# Mutating a minibinder against an oxidoreductase dimerisation domain

The target was a pyridine nucleotide-disulphide oxidoreductase dimerisation domain-containing protein.

Target sequence: MLWVIRVKFNINNIPTGIYTNPEVASIGLTEDEARKKYDIVVGRFNFVGNGRALTSAITKGFVKVIADSRYGQILGVHIFGPSAVEMINEAAVLMEMEITVYEVGQIIHGHPTYSEALVEACLDCIGKSIYIPRA

Starting binder sequence: GKKLSEEEIDEIIEEFVKLYEKSGLSKKEFFKEKLPDLAKEVAKKTGYDKEEALKTMAFIVPVLVDEDFSFEEVLRKILLIVNQKFNQ

In silico complex, binder last:
Amino acid sequence: MLWVIRVKFNINNIPTGIYTNPEVASIGLTEDEARKKYDIVVGRFNFVGNGRALTSAITKGFVKVIADSRYGQILGVHIFGPSAVEMINEAAVLMEMEITVYEVGQIIHGHPTYSEALVEACLDCIGKSIYIPRA
Amino acid sequence: GKKLSEEEIDEIIEEFVKLYEKSGLSKKEFFKEKLPDLAKEVAKKTGYDKEEALKTMAFIVPVLVDEDFSFEEVLRKILLIVNQKFNQ
């Protein structure tokens, strides 16, 4: 069987979300789905460390980025928290353009913004998140 | 359909926490096995479509289950999100 059947697992990188409080949004593979096909690394960033979330007192939640460990290909993004449904569209663009977790860290985001959490989660995949101590 | 009351949420949580504690399963294993039962219970109490509730729950679980939340915390989040989604 060629990789074509595996394309079925990846061809619908459709951002999906629920407008609840907190919001829930996802694109791409879950951890379990990704582990079946790739060696993965998982990066996380909690909104408790995000400047915009702190100024709004909405600090529950996180961004989770799943990447292949060798290449840094973004395989999935999962967000629970403020503005998740808007932020997942950035993840969709990153995945469509095949931007790796290494490259996302080089893209300046405005400060303070919720979207900084996505950058930090990508940096966490490669051990370079600066703003939150790893416990 | 009607929204789950706070009391109905607490009842479901108490029931499923007991099941989880007796099961010996991880959070992930438990939801994989018992999410249809949870959706059935929610549908019974609310009148929501069981398959739509199950689909929503199946979307939420992978977002939360591997995170540093207790089983009860994940379950409560699932129920609150379902309540909100089906009453928007």

Every structure here, and every gain, loss or lack of change in binding, was computed rather than measured.

1. When introduced into the starting binder, K28F and F59M were predicted to impair binding. In the binder's second helix, F28 still touched the target's D32 but could not form lysine's salt bridge. In its third helix, F59 had lain across the target's strand residues T16, I18, V24, A25 and S26, whereas methionine reached only T16, G17 and I18. Either loss could have mattered. The starting design remained the incumbent, the best so far and the parent of the next design.

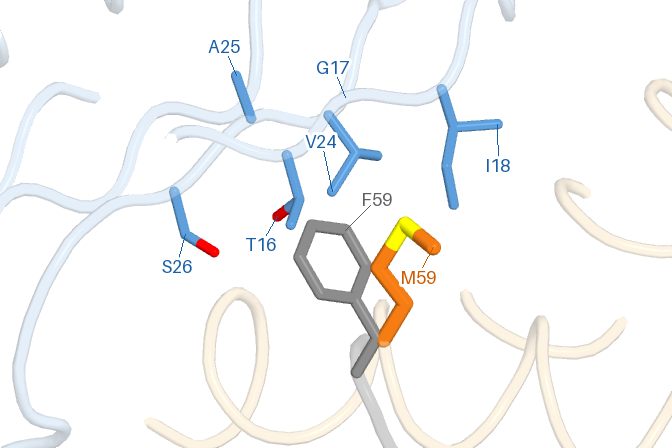
F59M beside target T16, I18 and V24 to S26, with the old side chain gray, the new one orange and the target's residues blue. Only one of the repeated predictions is pictured each time, with dashes for its possible hydrogen bonds; only those that persist from model to model count as bonds in the text.

2. Introduced together, F59N and D66R gave a predicted affinity that was severely compromised. No reliable bound arrangement emerged, so the new contacts could not be read. Asparagine put a small polar group where a ring had covered the target's strands, and arginine reversed a charge in the binder loop after helix 3. The damage could not be divided between them, and both were dropped.

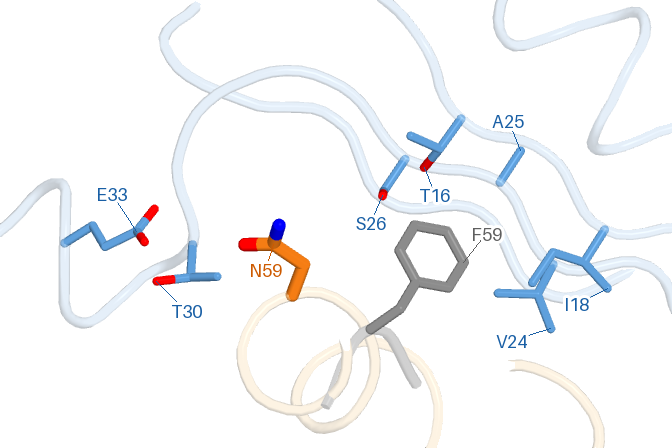
F59N with target T16, I18, V24, A25 and S26.

3. The binder was next modified through F59L and K77D, and its predicted affinity held steady. Leucine kept the target's T16 and I18 but lost V24 to S26. In binder helix 4, position 77 traded packing on the target's F80 for a salt bridge with its K60. That bridge may have offset the smaller footprint, or the ring's full reach may have been dispensable. The incumbent stayed.

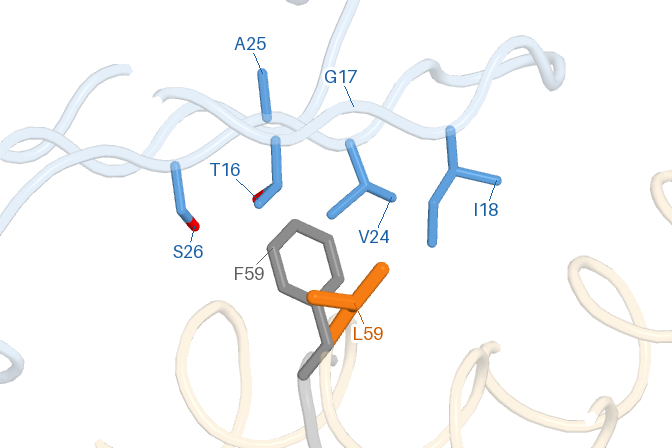
F59L with target T16 to I18 and V24 to S26.

4. D66R alone rendered the binder far less potent in the prediction. Aspartate had rested against the target's E31, close to the negative charges of both E31 and D32, so a positive residue might have seemed a natural fit. Instead, arginine lay against the target's F62, hydrogen bonded to N46 and came near the positive R44. The binder's V63 and L64 also lost contact with F62. New repulsion and disturbed packing probably outweighed any relief, and the mutation was discarded.

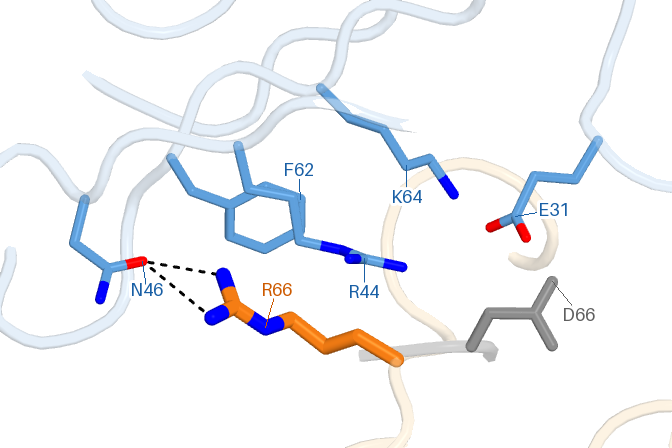
D66R among target E31, R44, N46, F62 and K64.

5. As for F69Y, the binder ended up with about the same predicted binding as before. This loop residue packed against the target's F62 with either ring, and the added hydroxyl found no steady partner. The binder's V63 slipped off F62 at no apparent cost. The incumbent was retained.

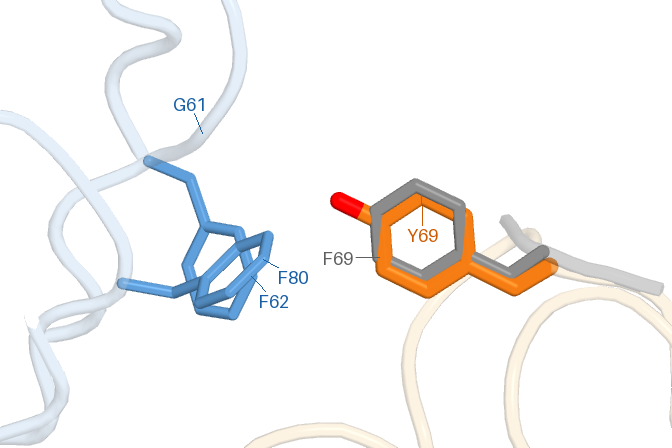
F69Y near target G61, F62 and F80.

6. The modelled interaction between the target and the Q84H variant suffered. From binder helix 4, glutamine had packed on the target's T20 and hydrogen bonded to the backbone of N21. Histidine kept T20 but bonded to the backbone of Y19, while the binder's Q88 lost its own bond to that residue. The rigid ring seemed a poor substitute for a flexible amide along this target loop, and Q84 stayed.

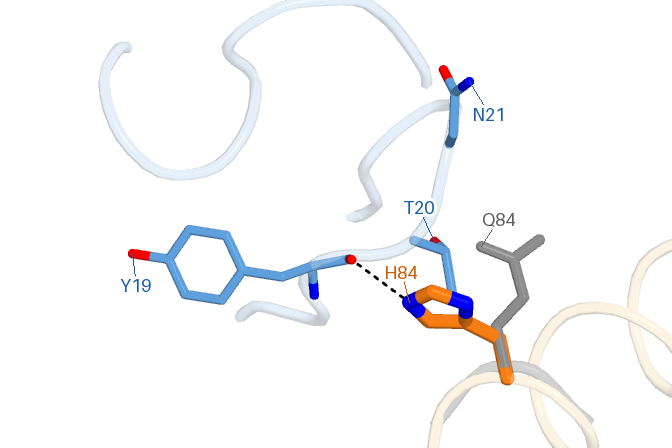
Q84H beside target Y19, T20 and N21.

7. When introduced into the binder, A53L had essentially no effect on predicted binding. Neither alanine nor leucine at this helix 3 position made lasting contact with the target, which probably explained why the extra bulk mattered so little. The mutation was not kept.

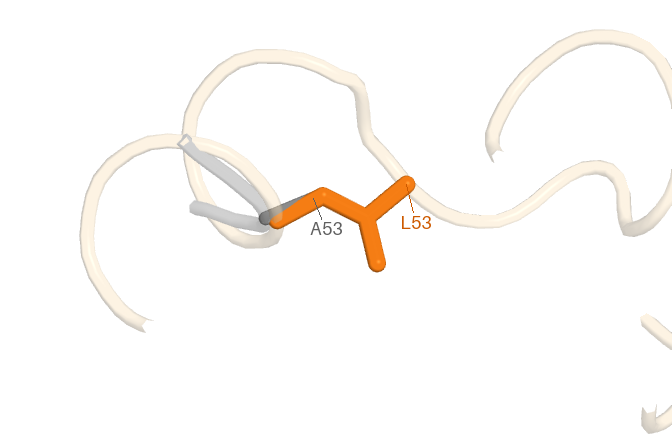
A53L, with no target residue close enough to be drawn.

8. With I60T and L64M introduced into helix 3, the binder's computed affinity was compromised. Position 60 only grazed the target's I18, before and after. Leucine at 64 had packed against both F62 and F80 of the target, while methionine held only F80. A branched hydrophobic side chain may have suited that aromatic pair better, though a polar threonine could also have unsettled the binder's helix. Neither was carried forward.

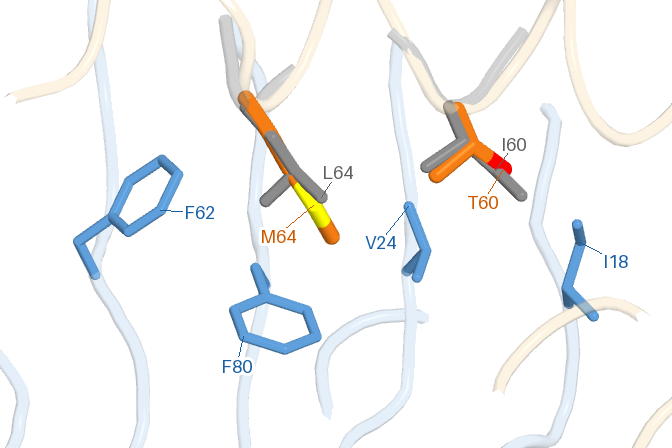
L64M and I60T with target I18, V24, F62 and F80.

9. The binder was then modified through V63Y, and its predicted affinity fell sharply. Valine, in helix 3, had nestled against the target's V24, F62 and H78. The variant could not be placed on the target with confidence. Most likely, a site that fitted a compact side chain had no room for tyrosine. The incumbent kept its valine.

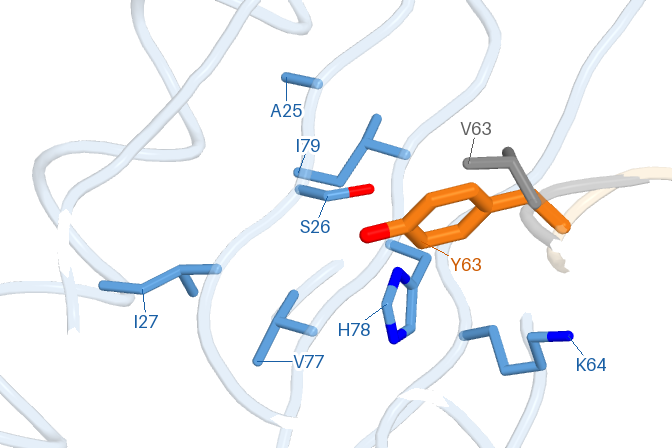
V63Y laid onto the earlier design's pose, near target A25, S26, I27, K64, H78 and I79.

10. K28Y with Q88W rendered the binder much less potent, according to the prediction. Tyrosine touched the target's D32 without the salt bridge, as phenylalanine had. At the binder's C-terminus, tryptophan gave up glutamine's hydrogen bond to the backbone of target Y19 and found no stable contact in return. The binder's V63 and L64 also came off the target's F62. Each aromatic had removed a polar link, but their separate costs were unknown, and both were rejected.

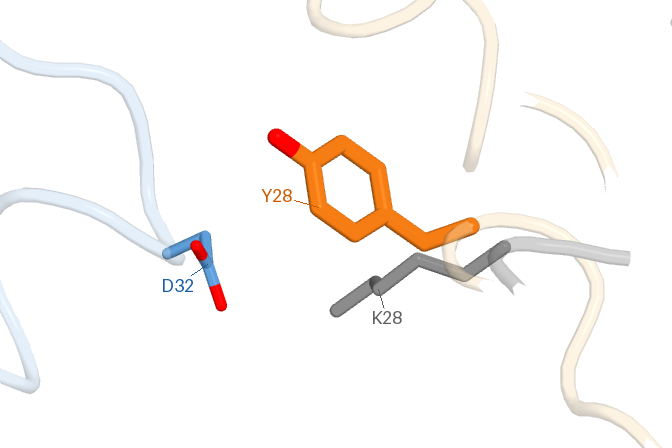
K28Y beside target D32.

11. As for Q84L, the binder ended up with far worse predicted binding, and no dependable complex emerged. Leucine is close to glutamine in size, but its side chain cannot hydrogen bond to the backbone of the target's N21. Together with the histidine result, this suggested that the position needed a well-placed polar group. The incumbent was unchanged.

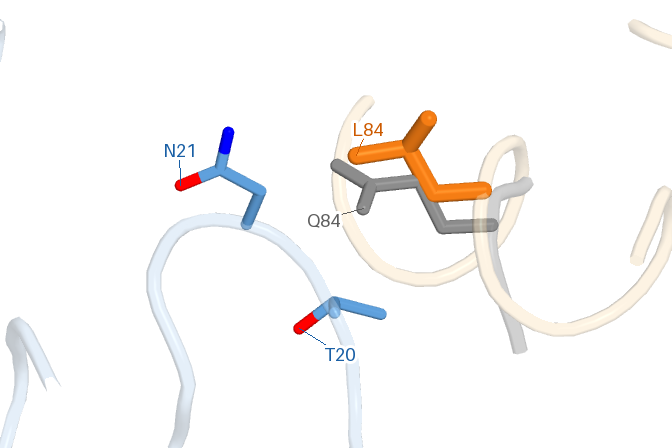
Q84L next to target T20 and N21.

12. The predicted interaction between the target and the P62R variant benefited greatly. Proline, in binder helix 3, had only packed against the target's T30. Arginine kept that contact, hydrogen bonded to the backbone of the target's G28 and formed a salt bridge with its E33. The long, positive side chain apparently suited this junction of a loop and an acidic helix, and removing proline may also have steadied the binder's own helix. This design became the incumbent.

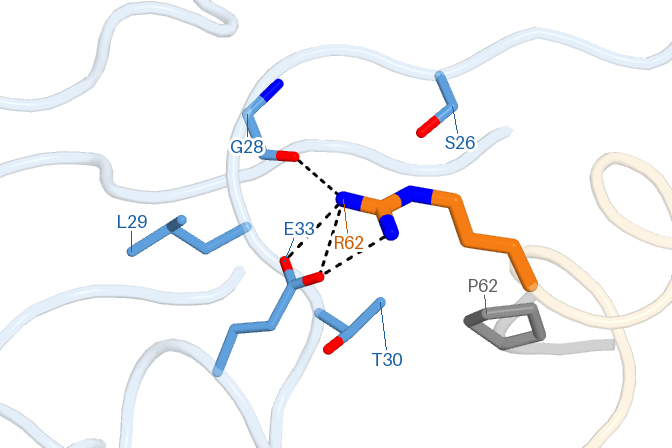
P62R with target S26, G28, L29, T30 and E33.

13. When introduced into the new incumbent, D66E and F69Y improved predicted binding. Glutamate, one carbon longer than aspartate, hydrogen bonded to the backbone of the target's E31 and D32 and formed a salt bridge with its K64, although it remained near those acidic side chains. Tyrosine kept the target's F62, gave up packing on K60 and F80, and bonded to the K60 backbone. The earlier neutral result for F69Y pointed toward glutamate, but that test had lacked R62, so the credit stayed uncertain. Both mutations joined the incumbent.

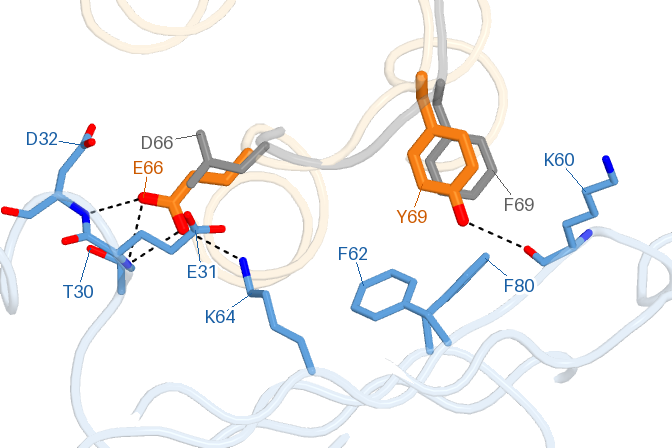
D66E and F69Y with target E31, D32, K60, F62, K64 and F80.

14. Introduced on top of these changes, L64R and E66I gave an expected affinity that was badly compromised, with no trustworthy pose to inspect. Arginine put a charge where leucine had met the target's F62 and F80, and isoleucine could make none of glutamate's side-chain bonds. Either mismatch might have been enough, and the incumbent stood.

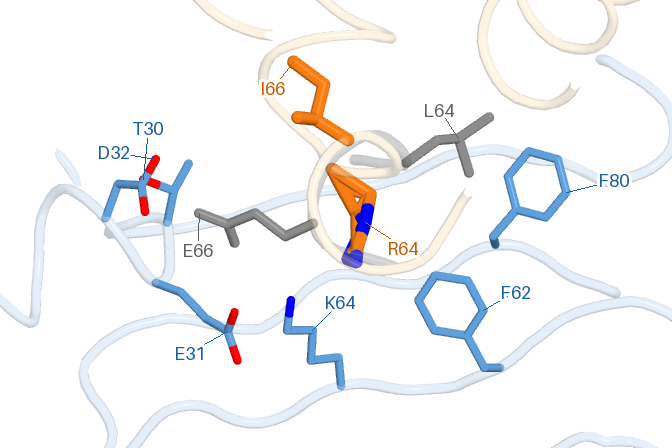
L64R and E66I near target E31, D32, F62, K64 and F80.

15. The binder was modified through D68P and K77T, and its computed affinity held about level. Loop position 68 had no persistent target contact with either residue. Threonine at 77 packed against the target's F80 as lysine had, suggesting that this contact did not need a positive charge. Neither mutation was adopted.

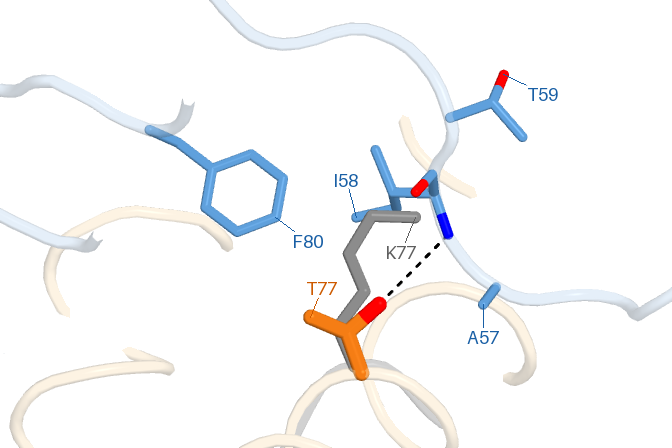
K77T near target A57, I58, T59 and F80.

16. E66M rendered the binder less potent in the model. Methionine only brushed the target's E31, D32, R44 and K64, losing both the backbone hydrogen bonds and the salt bridge. Removing the charge also removed any repulsion from E31 and D32, so the result implied that glutamate's bonds were worth more than that penalty. E66 stayed.

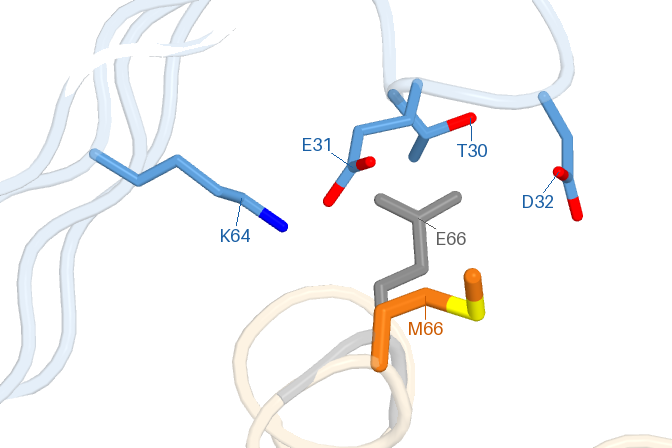
E66M with target T30, E31, D32 and K64.

17. As for Y69Q with Q84Y, the binder ended up binding worse in the prediction. Glutamine at 69 held neither the target's F62 nor the backbone of its K60. Tyrosine at 84 still packed on the target's T20 and N21 but lacked the hydrogen bond to N21. That loss echoed the other substitutions at 84, though the missing ring at 69 could also have contributed. Both were dropped.

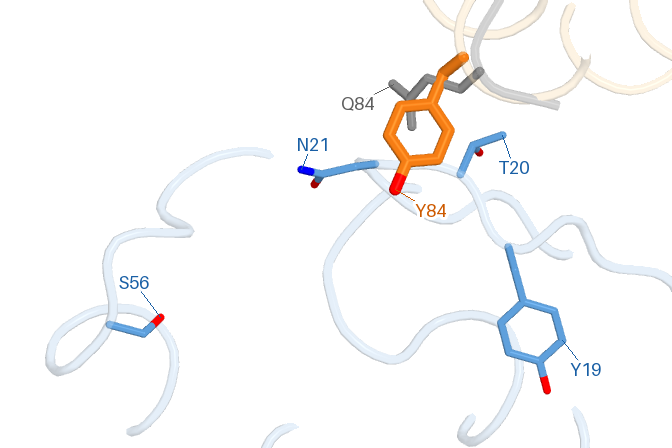
Q84Y with target Y19, T20, N21 and S56.

The best design overall was therefore design 13, carrying P62R, D66E and F69Y. It had a confidently modelled interface and was predicted to bind far better than the starting binder.

Final binder sequence: GKKLSEEEIDEIIEEFVKLYEKSGLSKKEFFKEKLPDLAKEVAKKTGYDKEEALKTMAFIVRVLVEEDYSFEEVLRKILLIVNQKFNQ

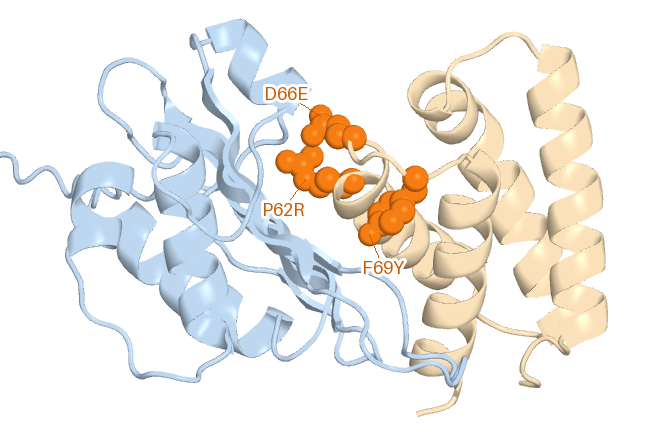
The whole final complex, with the target pale blue, the binder pale orange and the side chains that differ from the start as orange spheres.

Against this target, the predictions favored a hydrophobic center. The binder's F59 covered the target's strands around I18 and V24, a compact V63 sat against V24, and L64 met F62 and F80. An aromatic ring at binder position 69, either phenylalanine or tyrosine, also packed on F62. Leucine at 59 was tolerated, at least alongside K77D.

Around that center, the predictions favored polar side chains with the reach to find a partner. The clearest gain came from arginine at binder position 62, engaging the target's G28 backbone and E33. Glutamate suited 66, between the target's E31–D32 backbone and K64, and glutamine suited 84, at the N21 backbone. The final binder also kept salt bridges from K28 to the target's D32 and from E67 to its R44 and K64, plus Q88's bond to the Y19 backbone, though none was tested alone. Binder positions 53, 68 and 77 appeared permissive.

The predictions argued against a bulky ring at 63, arginine or a hydrophobic residue at 66, and replacing Q84. On the weaker evidence of paired mutations, they also disfavored asparagine at 59, replacing L64, removing the ring at 69, and trading the polar links at 28 and 88 for aromatic bulk.